Student: How does a nanobody grip a site where a small nonpolar patch lies among charges of both signs? The target is a Bacteroidales protein of the nitrogen regulatory P-II family.

Target sequence: MKLIVVMSVEDVKDSILAILQKASVPVLSMVDTKGMKPAVSLAFAASWLGKEKQIYNSLLYFSFTDEEKANRVVSLIDEYNNQEKCIFPAHAFVLPVENSSLK

Starting nanobody: QVKLEESGGGLVQAGGSLRLSCAASGSPISKFLMGWFRQAPGKEREFVADISSVGGDAYYADSVKGRFTIYRDNYKNTVYLQMNSLKPEDTAVYYCNAELLSRLREYWGQGTQVTVSS

Structure prediction before any mutation:
Amino acid sequence: MKLIVVMSVEDVKDSILAILQKASVPVLSMVDTKGMKPAVSLAFAASWLGKEKQIYNSLLYFSFTDEEKANRVVSLIDEYNNQEKCIFPAHAFVLPVENSSLK
Amino acid sequence: QVKLEESGGGLVQAGGSLRLSCAASGSPISKFLMGWFRQAPGKEREFVADISSVGGDAYYADSVKGRFTIYRDNYKNTVYLQMNSLKPEDTAVYYCNAELLSRLREYWGQGTQVTVSS
Repeated sequence: MKLIVVMSVEDVKDSILAILQKASVPVLSMVDTKGMKPAVSLAFAASWLGKEKQIYNSLLYFSFTDEEKANRVVSLIDEYNNQEKCIFPAHAFVLPVENSSLK
Repeated sequence: QVKLEESGGGLVQAGGSLRLSCAASGSPISKFLMGWFRQAPGKEREFVADISSVGGDAYYADSVKGRFTIYRDNYKNTVYLQMNSLKPEDTAVYYCNAELLSRLREYWGQGTQVTVSS
């Protein structure tokens, strides 16, 4: 069993959900998160107004699934990130589940 | 902006082989997740295979794994489906698909009939 984790900005949620459906991910949990970019310059980082502008809405999507489906999600996220000058790439991670209460 | 035209279908006996072709025009196939679907009479359209534009990774439905091979030729702007060890249950109209995951857009061909006789 694997844990698949996807992270994206909220704006691309529909594309990410379509990818997860295409990979036949059976059960999905989704968490609203706040993302924050590190400042690109020291002067901008020192501005407390600039720090507020760097906070954005993001989503964490996760599911416990088999290795084949988890790897499928990674492949589709890579395809998504490579298409048409993707401005908001998503990130996918596969983690092993060492133990669980499920069988 | 991509037009897809399938060819290579026909009648074949069980255990035989066919190669389907999907010629694309209007855009390079290197921009898309390219794939094949099929629809048998009275059934819903089902996924057969697709091939990534990144690294060429291929993914197959369980029912065709080990028998079918998808591959692309970016220079000919064409995607192929090599179908070996054909069974009567493979009888269907086969459709080529080009997908933009970032835009939630799909493009479909008109389909090509494959008929596998006993």

Tutor: It has to cover the patch while giving nearby polar groups partners. At the start, binder Leu101 in CDR3 rests against target Ile19, Leu76, Glu79 and Tyr80. Binder Asp50, Lys65 and Glu99 form salt bridges with target Arg72, Glu68 and Lys22, respectively. All structures and binding changes here are computed, not measured. Numbering runs sequentially along each chain, without an antibody scheme.

Student: What happens on mutating the binder's serine 53 to leucine, glutamate 99 to tyrosine, leucine 100 to asparagine and leucine 101 to glycine?

Tutor: The modelled interaction gets much weaker, with no reliable pose. Glycine lacks the side chain that covers the patch, and leucine cannot replace Ser53's hydroxyl bond to target Glu79. Either loss could matter, but the four mutations cannot be separated.

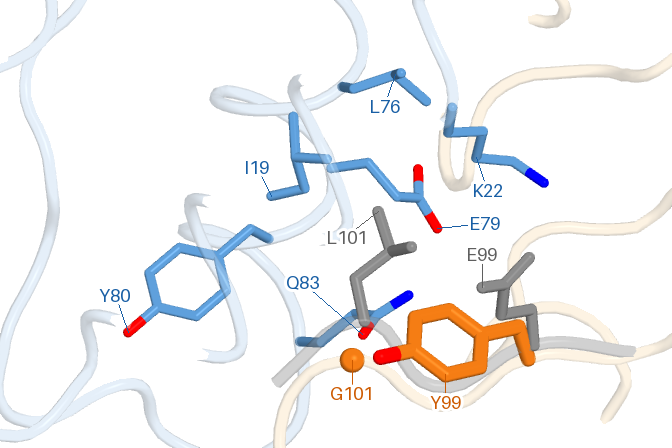
Leucine 101 to glycine and glutamate 99 to tyrosine on the earlier pose, with old side chains gray, new ones orange and target residues, including Ile19, Lys22 and Tyr80, blue. Each close-up shows one of several predicted models, with close polar atoms joined by dashes; the description keeps to bonds found in a majority of the models.

Student: What about valine 54 to arginine with leucine 104 to isoleucine?

Tutor: This pair strengthens the modelled interaction and is carried forward. Val54 touches target Asn82, whereas Arg54 has no steady partner; Ile104 lies against target Asp14 and Ser15, as leucine does. The backbone hydrogen bond to target Ser15 passes from binder Leu101 to Ser102, and some other contacts disappear, so the gain has no clear explanation.

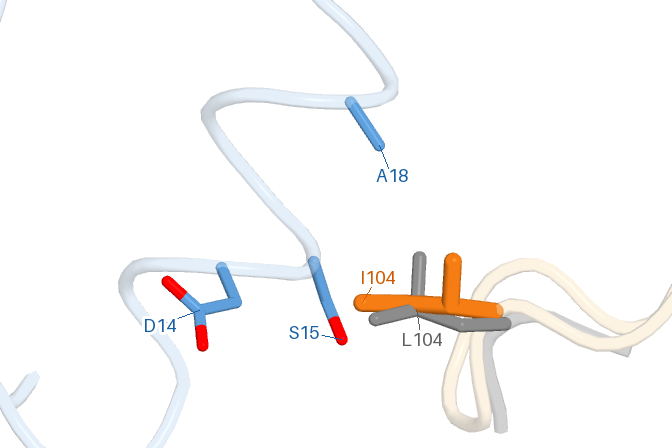
Leucine 104 to isoleucine beside target Asp14, Ser15 and Ala18.

Student: And leucine 100 to serine, serine 102 to proline and arginine 103 to leucine?

Tutor: The modelled interaction gets stronger, making this the best design so far. Pro102 keeps serine's contacts with target Ser15 and Tyr80 and adds Gln83, Lys85 and Cys86. Leu103 settles against target Lys85, which arginine only grazes, while position 100 stays peripheral. The extra packing plausibly helps, and proline may also stiffen the loop.

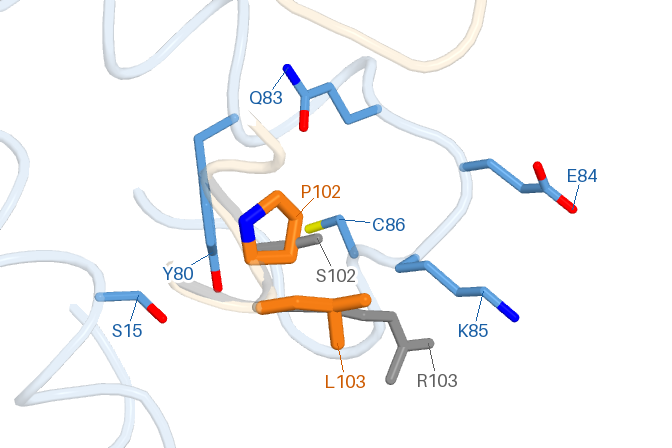
Serine 102 to proline and arginine 103 to leucine near target Tyr80, Gln83, Lys85 and Cys86.

Student: How about aspartate 57 to serine, serine 100 to asparagine, proline 102 to alanine and leucine 103 to arginine?

Tutor: Predicted binding weakens, so these are dropped. Ala102 holds target Ser15 and Tyr80 but loses proline's other contacts, and Arg103 gives up the packing against target Lys85. Positions 57 and 100 hardly touch the target either way, which points to the lost packing as the likely cause.

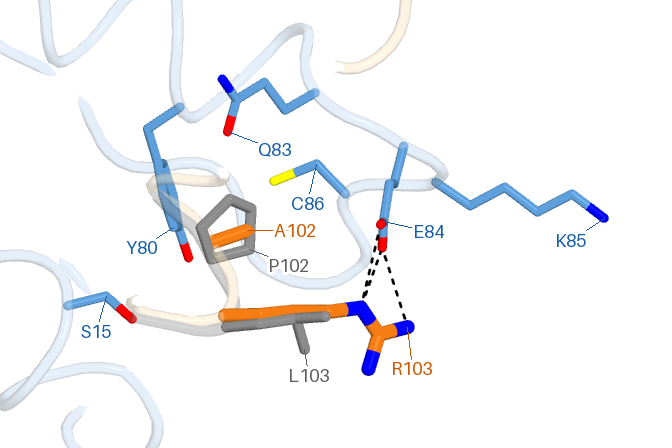
Proline 102 to alanine and leucine 103 to arginine near target Tyr80, Glu84 and Lys85.

Student: What of leucine 33 to asparagine, aspartate 50 to leucine, aspartate 57 to asparagine and proline 102 to histidine?

Tutor: The modelled interaction is far weaker, and the binder's placement becomes uncertain. The variant removes the charge that pairs with target Arg72, the leucine against target Glu79 and the proline ring, so several supports probably go together.

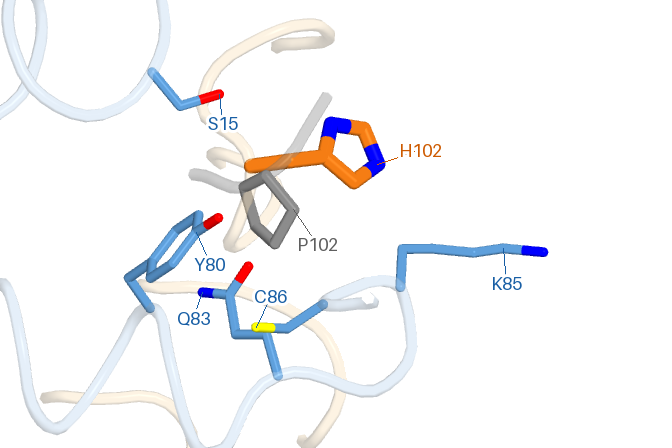
Proline 102 to histidine, overlaid on the earlier pose near target Tyr80, Gln83 and Cys86.

Student: And leucine 33 to proline with glutamate 99 to aspartate?

Tutor: Predicted binding falls sharply, leaving no dependable pose. Proline may distort the binder's backbone beside target Glu79. Aspartate keeps Glu99's charge but is a carbon shorter, and may reach target Lys22 less easily.

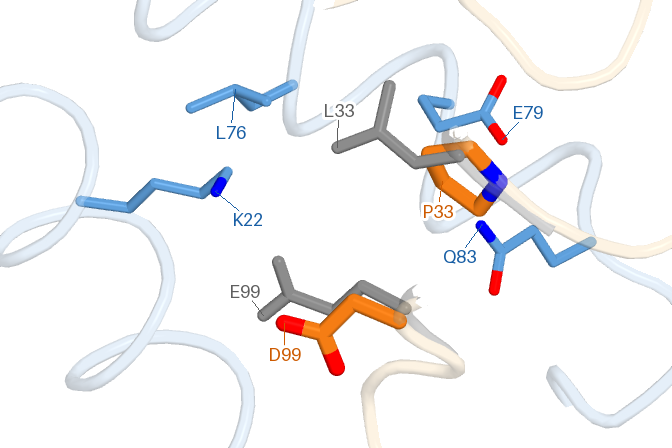
Leucine 33 to proline and glutamate 99 to aspartate on the earlier pose, near target Lys22 and Glu79.

Student: What comes of lysine 31 to serine, serine 52 to histidine and glutamate 99 to tyrosine?

Tutor: A much weaker modelled interaction, in a shifted pose. His52 gains hydrogen bonds to target Ser75, but the salt bridges from binder positions 31, 65 and 99 to target Glu84, Glu68 and Lys22 vanish. The new contacts apparently cannot compensate.

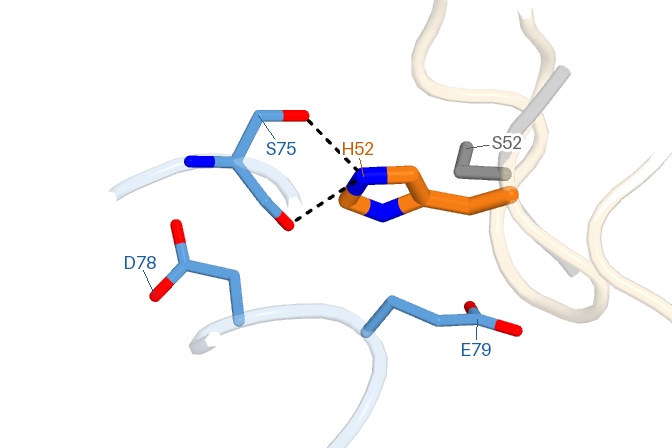
Serine 52 to histidine beside target Ser75, Asp78 and Glu79.

Student: How do phenylalanine 32 to arginine and leucine 103 to phenylalanine fare?

Tutor: They weaken the modelled interaction greatly. Both Phe103 and Pro102 lose hold of target Lys85, and the hydrogen bonds from binder Tyr59 to target Glu68 and binder Glu99 to target Gln83 go too. Position 32 makes little contact before or after, but either mutation could disturb how the loops sit.

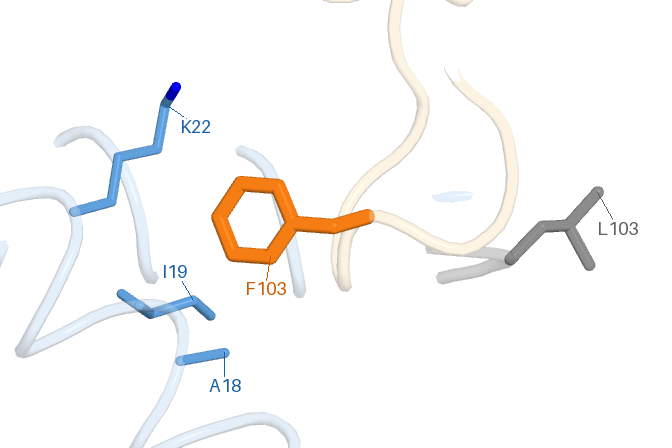
Leucine 103 to phenylalanine, with the old binder laid onto the new pose and target Ala18, Ile19 and Lys22 drawn.

Student: What about leucine 33 to valine, serine 53 to glycine, arginine 54 to lysine and tyrosine 59 to glutamate?

Tutor: Modelled binding is far weaker, and no trustworthy pose emerges. Tyr59 normally lies against target Arg72 and hydrogen-bonds to Glu68, which a glutamate might repel. The smaller residues at 33 and 53 also offer target Glu79 less.

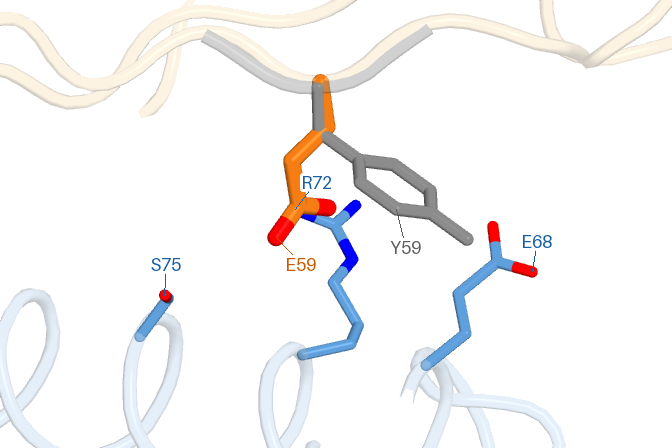
Tyrosine 59 to glutamate on the earlier pose, beside target Glu68, Arg72 and Ser75.

Student: And serine 52 to asparagine, arginine 54 to leucine, tyrosine 59 to methionine and leucine 103 to tryptophan?

Tutor: The predicted interaction weakens greatly, without a settled arrangement to inspect. Methionine has no hydroxyl for target Glu68, and tryptophan may be too bulky for leucine's place against target Lys85.

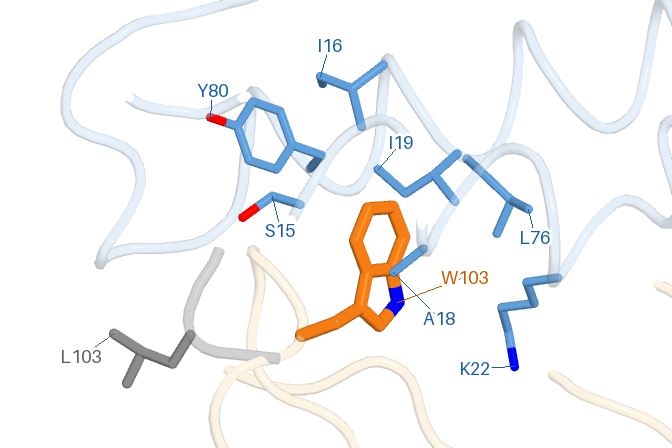
Leucine 103 to tryptophan on the earlier pose, with target Ser15, Ile19, Lys22 and Tyr80.

Student: What follows from phenylalanine 32 to glutamine, serine 53 to histidine, serine 100 to tyrosine and leucine 103 to tryptophan?

Tutor: A large loss in predicted binding, with the pose unresolved. Rings replace smaller side chains at 53, 100 and 103, so crowding is plausible, especially where Ser53 hydrogen-bonds to target Glu79.

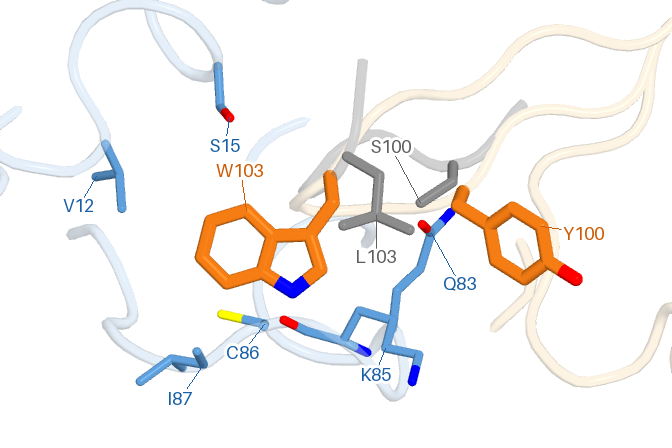
Leucine 103 to tryptophan and serine 100 to tyrosine on the earlier pose, near target Ser15, Gln83 and Lys85.

Student: How about phenylalanine 32 to asparagine, serine 52 to lysine and tyrosine 59 to tryptophan?

Tutor: The modelled interaction gets much weaker, and the binder cannot be placed reliably. Lysine might suit target Glu79 by charge, but is long for a serine's place. Tryptophan stays aromatic yet lacks tyrosine's hydroxyl for target Glu68.

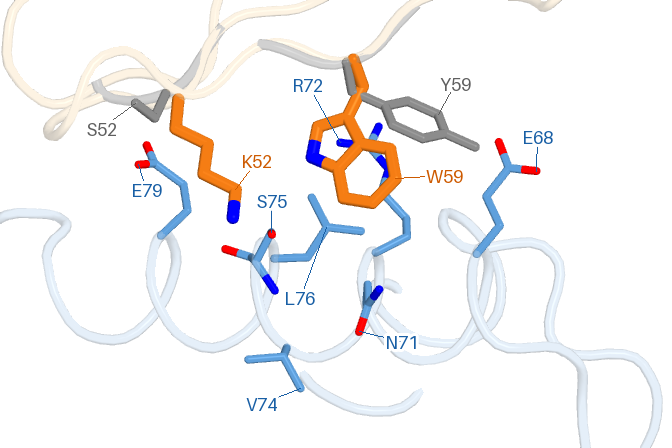
Tyrosine 59 to tryptophan and serine 52 to lysine on the earlier pose, near target Glu68, Arg72 and Glu79.

Student: And phenylalanine 32 to tyrosine, methionine 34 to alanine, aspartate 57 to serine and glutamate 106 to glutamine?

Tutor: The modelled interaction gets stronger, and this variant becomes the best design so far. Before and after, position 32 only brushes target Glu79 and Gln83, 57 skims target Ser75, and 34 and 106 have no steady contact. The contacts do not explain the gain; altered loop support or reduced negative charge might.

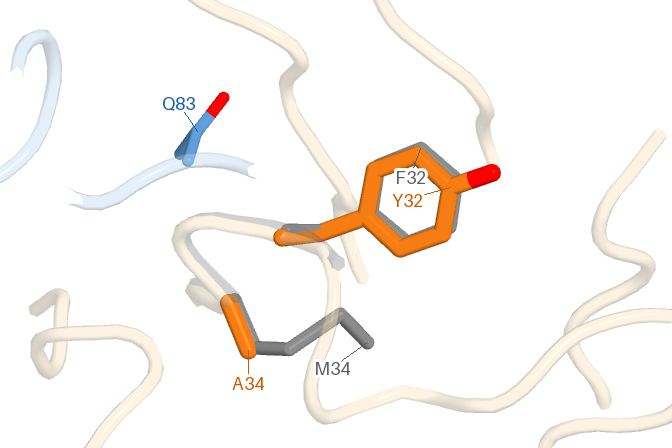
Phenylalanine 32 to tyrosine and methionine 34 to alanine, with target Gln83.

Student: What of leucine 33 to valine, serine 100 to threonine and isoleucine 104 to methionine?

Tutor: Predicted binding drops steeply, with no convincing pose, although the mutations look mild. Leu33 both lies against target Glu79 and makes a backbone hydrogen bond to it, and shorter, beta-branched valine may spoil that fit. Methionine could also sit differently against target Asp14 and Ser15.

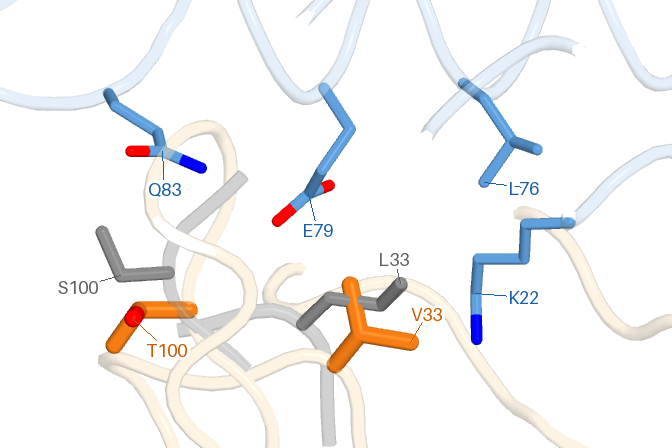
Leucine 33 to valine and serine 100 to threonine, with target Lys22, Leu76, Glu79 and Gln83.

Student: What about aspartate 50 to glutamate, serine 52 to threonine, tyrosine 59 to histidine and serine 100 to valine?

Tutor: These leave the modelled interaction far weaker. Glu50 keeps the salt bridge to target Arg72, but His59 trades target Glu68 for Asn71 and Ser75. Positions 52 and 100 remain marginal. Farther away, binder Lys31 loses its bridge to target Glu84 and binder Glu99 its backbone bond to target Gln83, suggesting that the disturbance spreads across the interface.

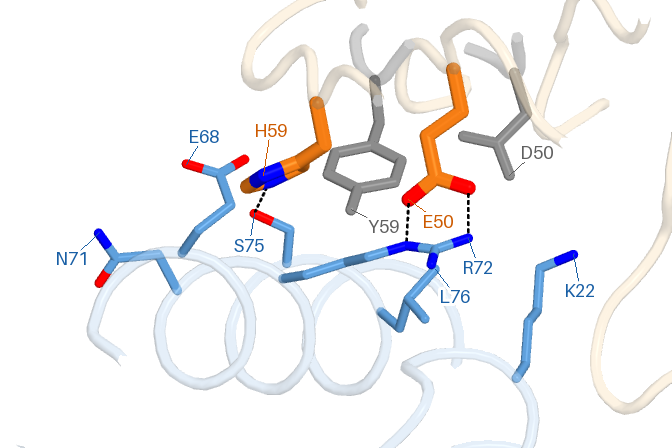
Tyrosine 59 to histidine and aspartate 50 to glutamate near target Glu68, Asn71, Arg72 and Ser75.

Student: And glutamate 99 to tryptophan, leucine 101 to isoleucine and isoleucine 104 to leucine?

Tutor: The modelled interaction is essentially unchanged, and the best design so far stays. Trp99 gives up the salt bridge but covers target Ala18, Ile19 and Lys22 and keeps the backbone bond to Gln83. Binder Asp50 now pairs with target Lys22, perhaps compensating. Ile101 still meets target Ile19 and Tyr80, and Leu104 keeps isoleucine's partners.

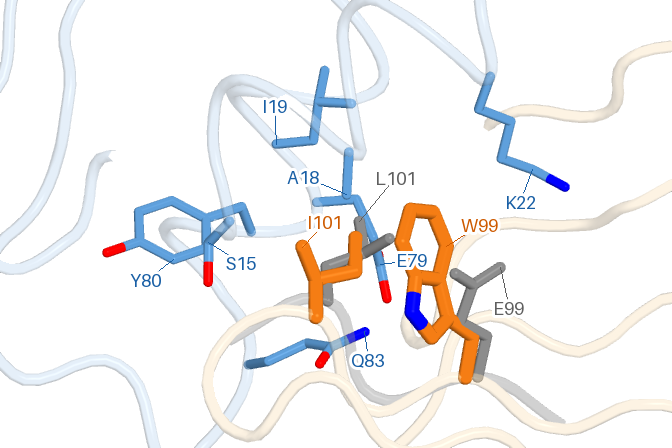
Leucine 101 to isoleucine and glutamate 99 to tryptophan near target Ala18, Ile19, Lys22 and Tyr80.

Student: How do leucine 33 to tyrosine and glutamate 99 to leucine fare?

Tutor: The modelled interaction becomes much weaker, and the pose is uncertain. Leu99 cannot form a salt bridge with target Lys22, but neither can the tolerated tryptophan. That casts suspicion on the bulky tyrosine beside target Glu79, without isolating it.

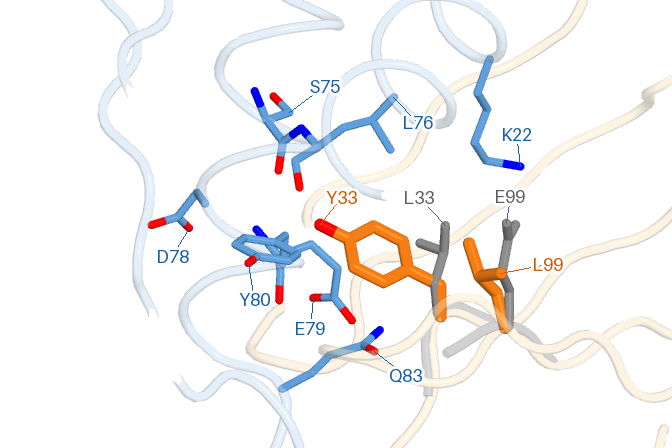
Leucine 33 to tyrosine and glutamate 99 to leucine on the earlier pose, near target Lys22, Leu76 and Glu79.

Student: Which design comes out best overall?

Tutor: The one carrying Tyr32, Ala34, Arg54, Ser57, Ser100, Pro102, Leu103, Ile104 and Gln106. Its modelled interaction is much stronger than the starting design's, and its interface is predicted with confidence.

Its sequence: QVKLEESGGGLVQAGGSLRLSCAASGSPISKYLAGWFRQAPGKEREFVADISSRGGSAYYADSVKGRFTIYRDNYKNTVYLQMNSLKPEDTAVYYCNAESLPLIRQYWGQGTQVTVSS

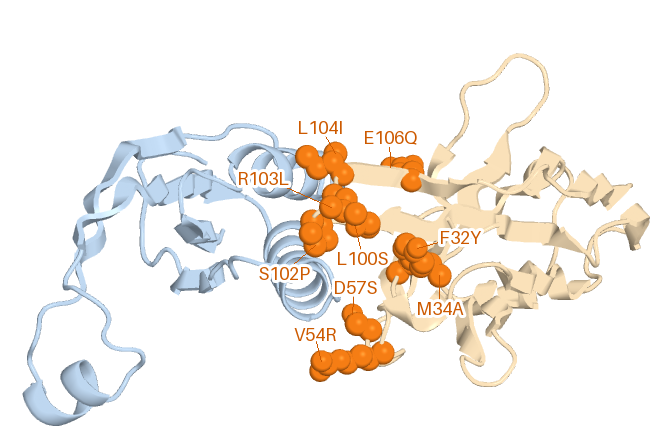
The whole final complex, with the target pale blue, the binder pale orange and side chains that differ from the start as orange spheres.

Student: So what does this target want from a binder?

Tutor: The predictions favor moderately sized nonpolar residues in CDR3: leucine or perhaps isoleucine at 101 against target Ile19 and Tyr80, proline at 102 against target Tyr80 and the loop after it, leucine at 103 on target Lys85, and isoleucine or leucine at 104 by target Asp14 and Ser15.

Around these, they favor binder Leu33 and Ser53 holding target Glu79, binder Tyr59 spanning target Glu68 and Arg72, and binder Lys31, Asp50 and Lys65 pairing with target Glu84, Arg72 and Glu68. Position 99 can meet target Lys22 with glutamate or, in one combination, tryptophan.

They disfavor replacing binder Leu33, Ser53 or Tyr59, stripping the side chain from 101, or putting an aromatic ring at 103. Every such variant has much weaker predicted binding, though each carries other mutations too, so the individual lessons remain inferences.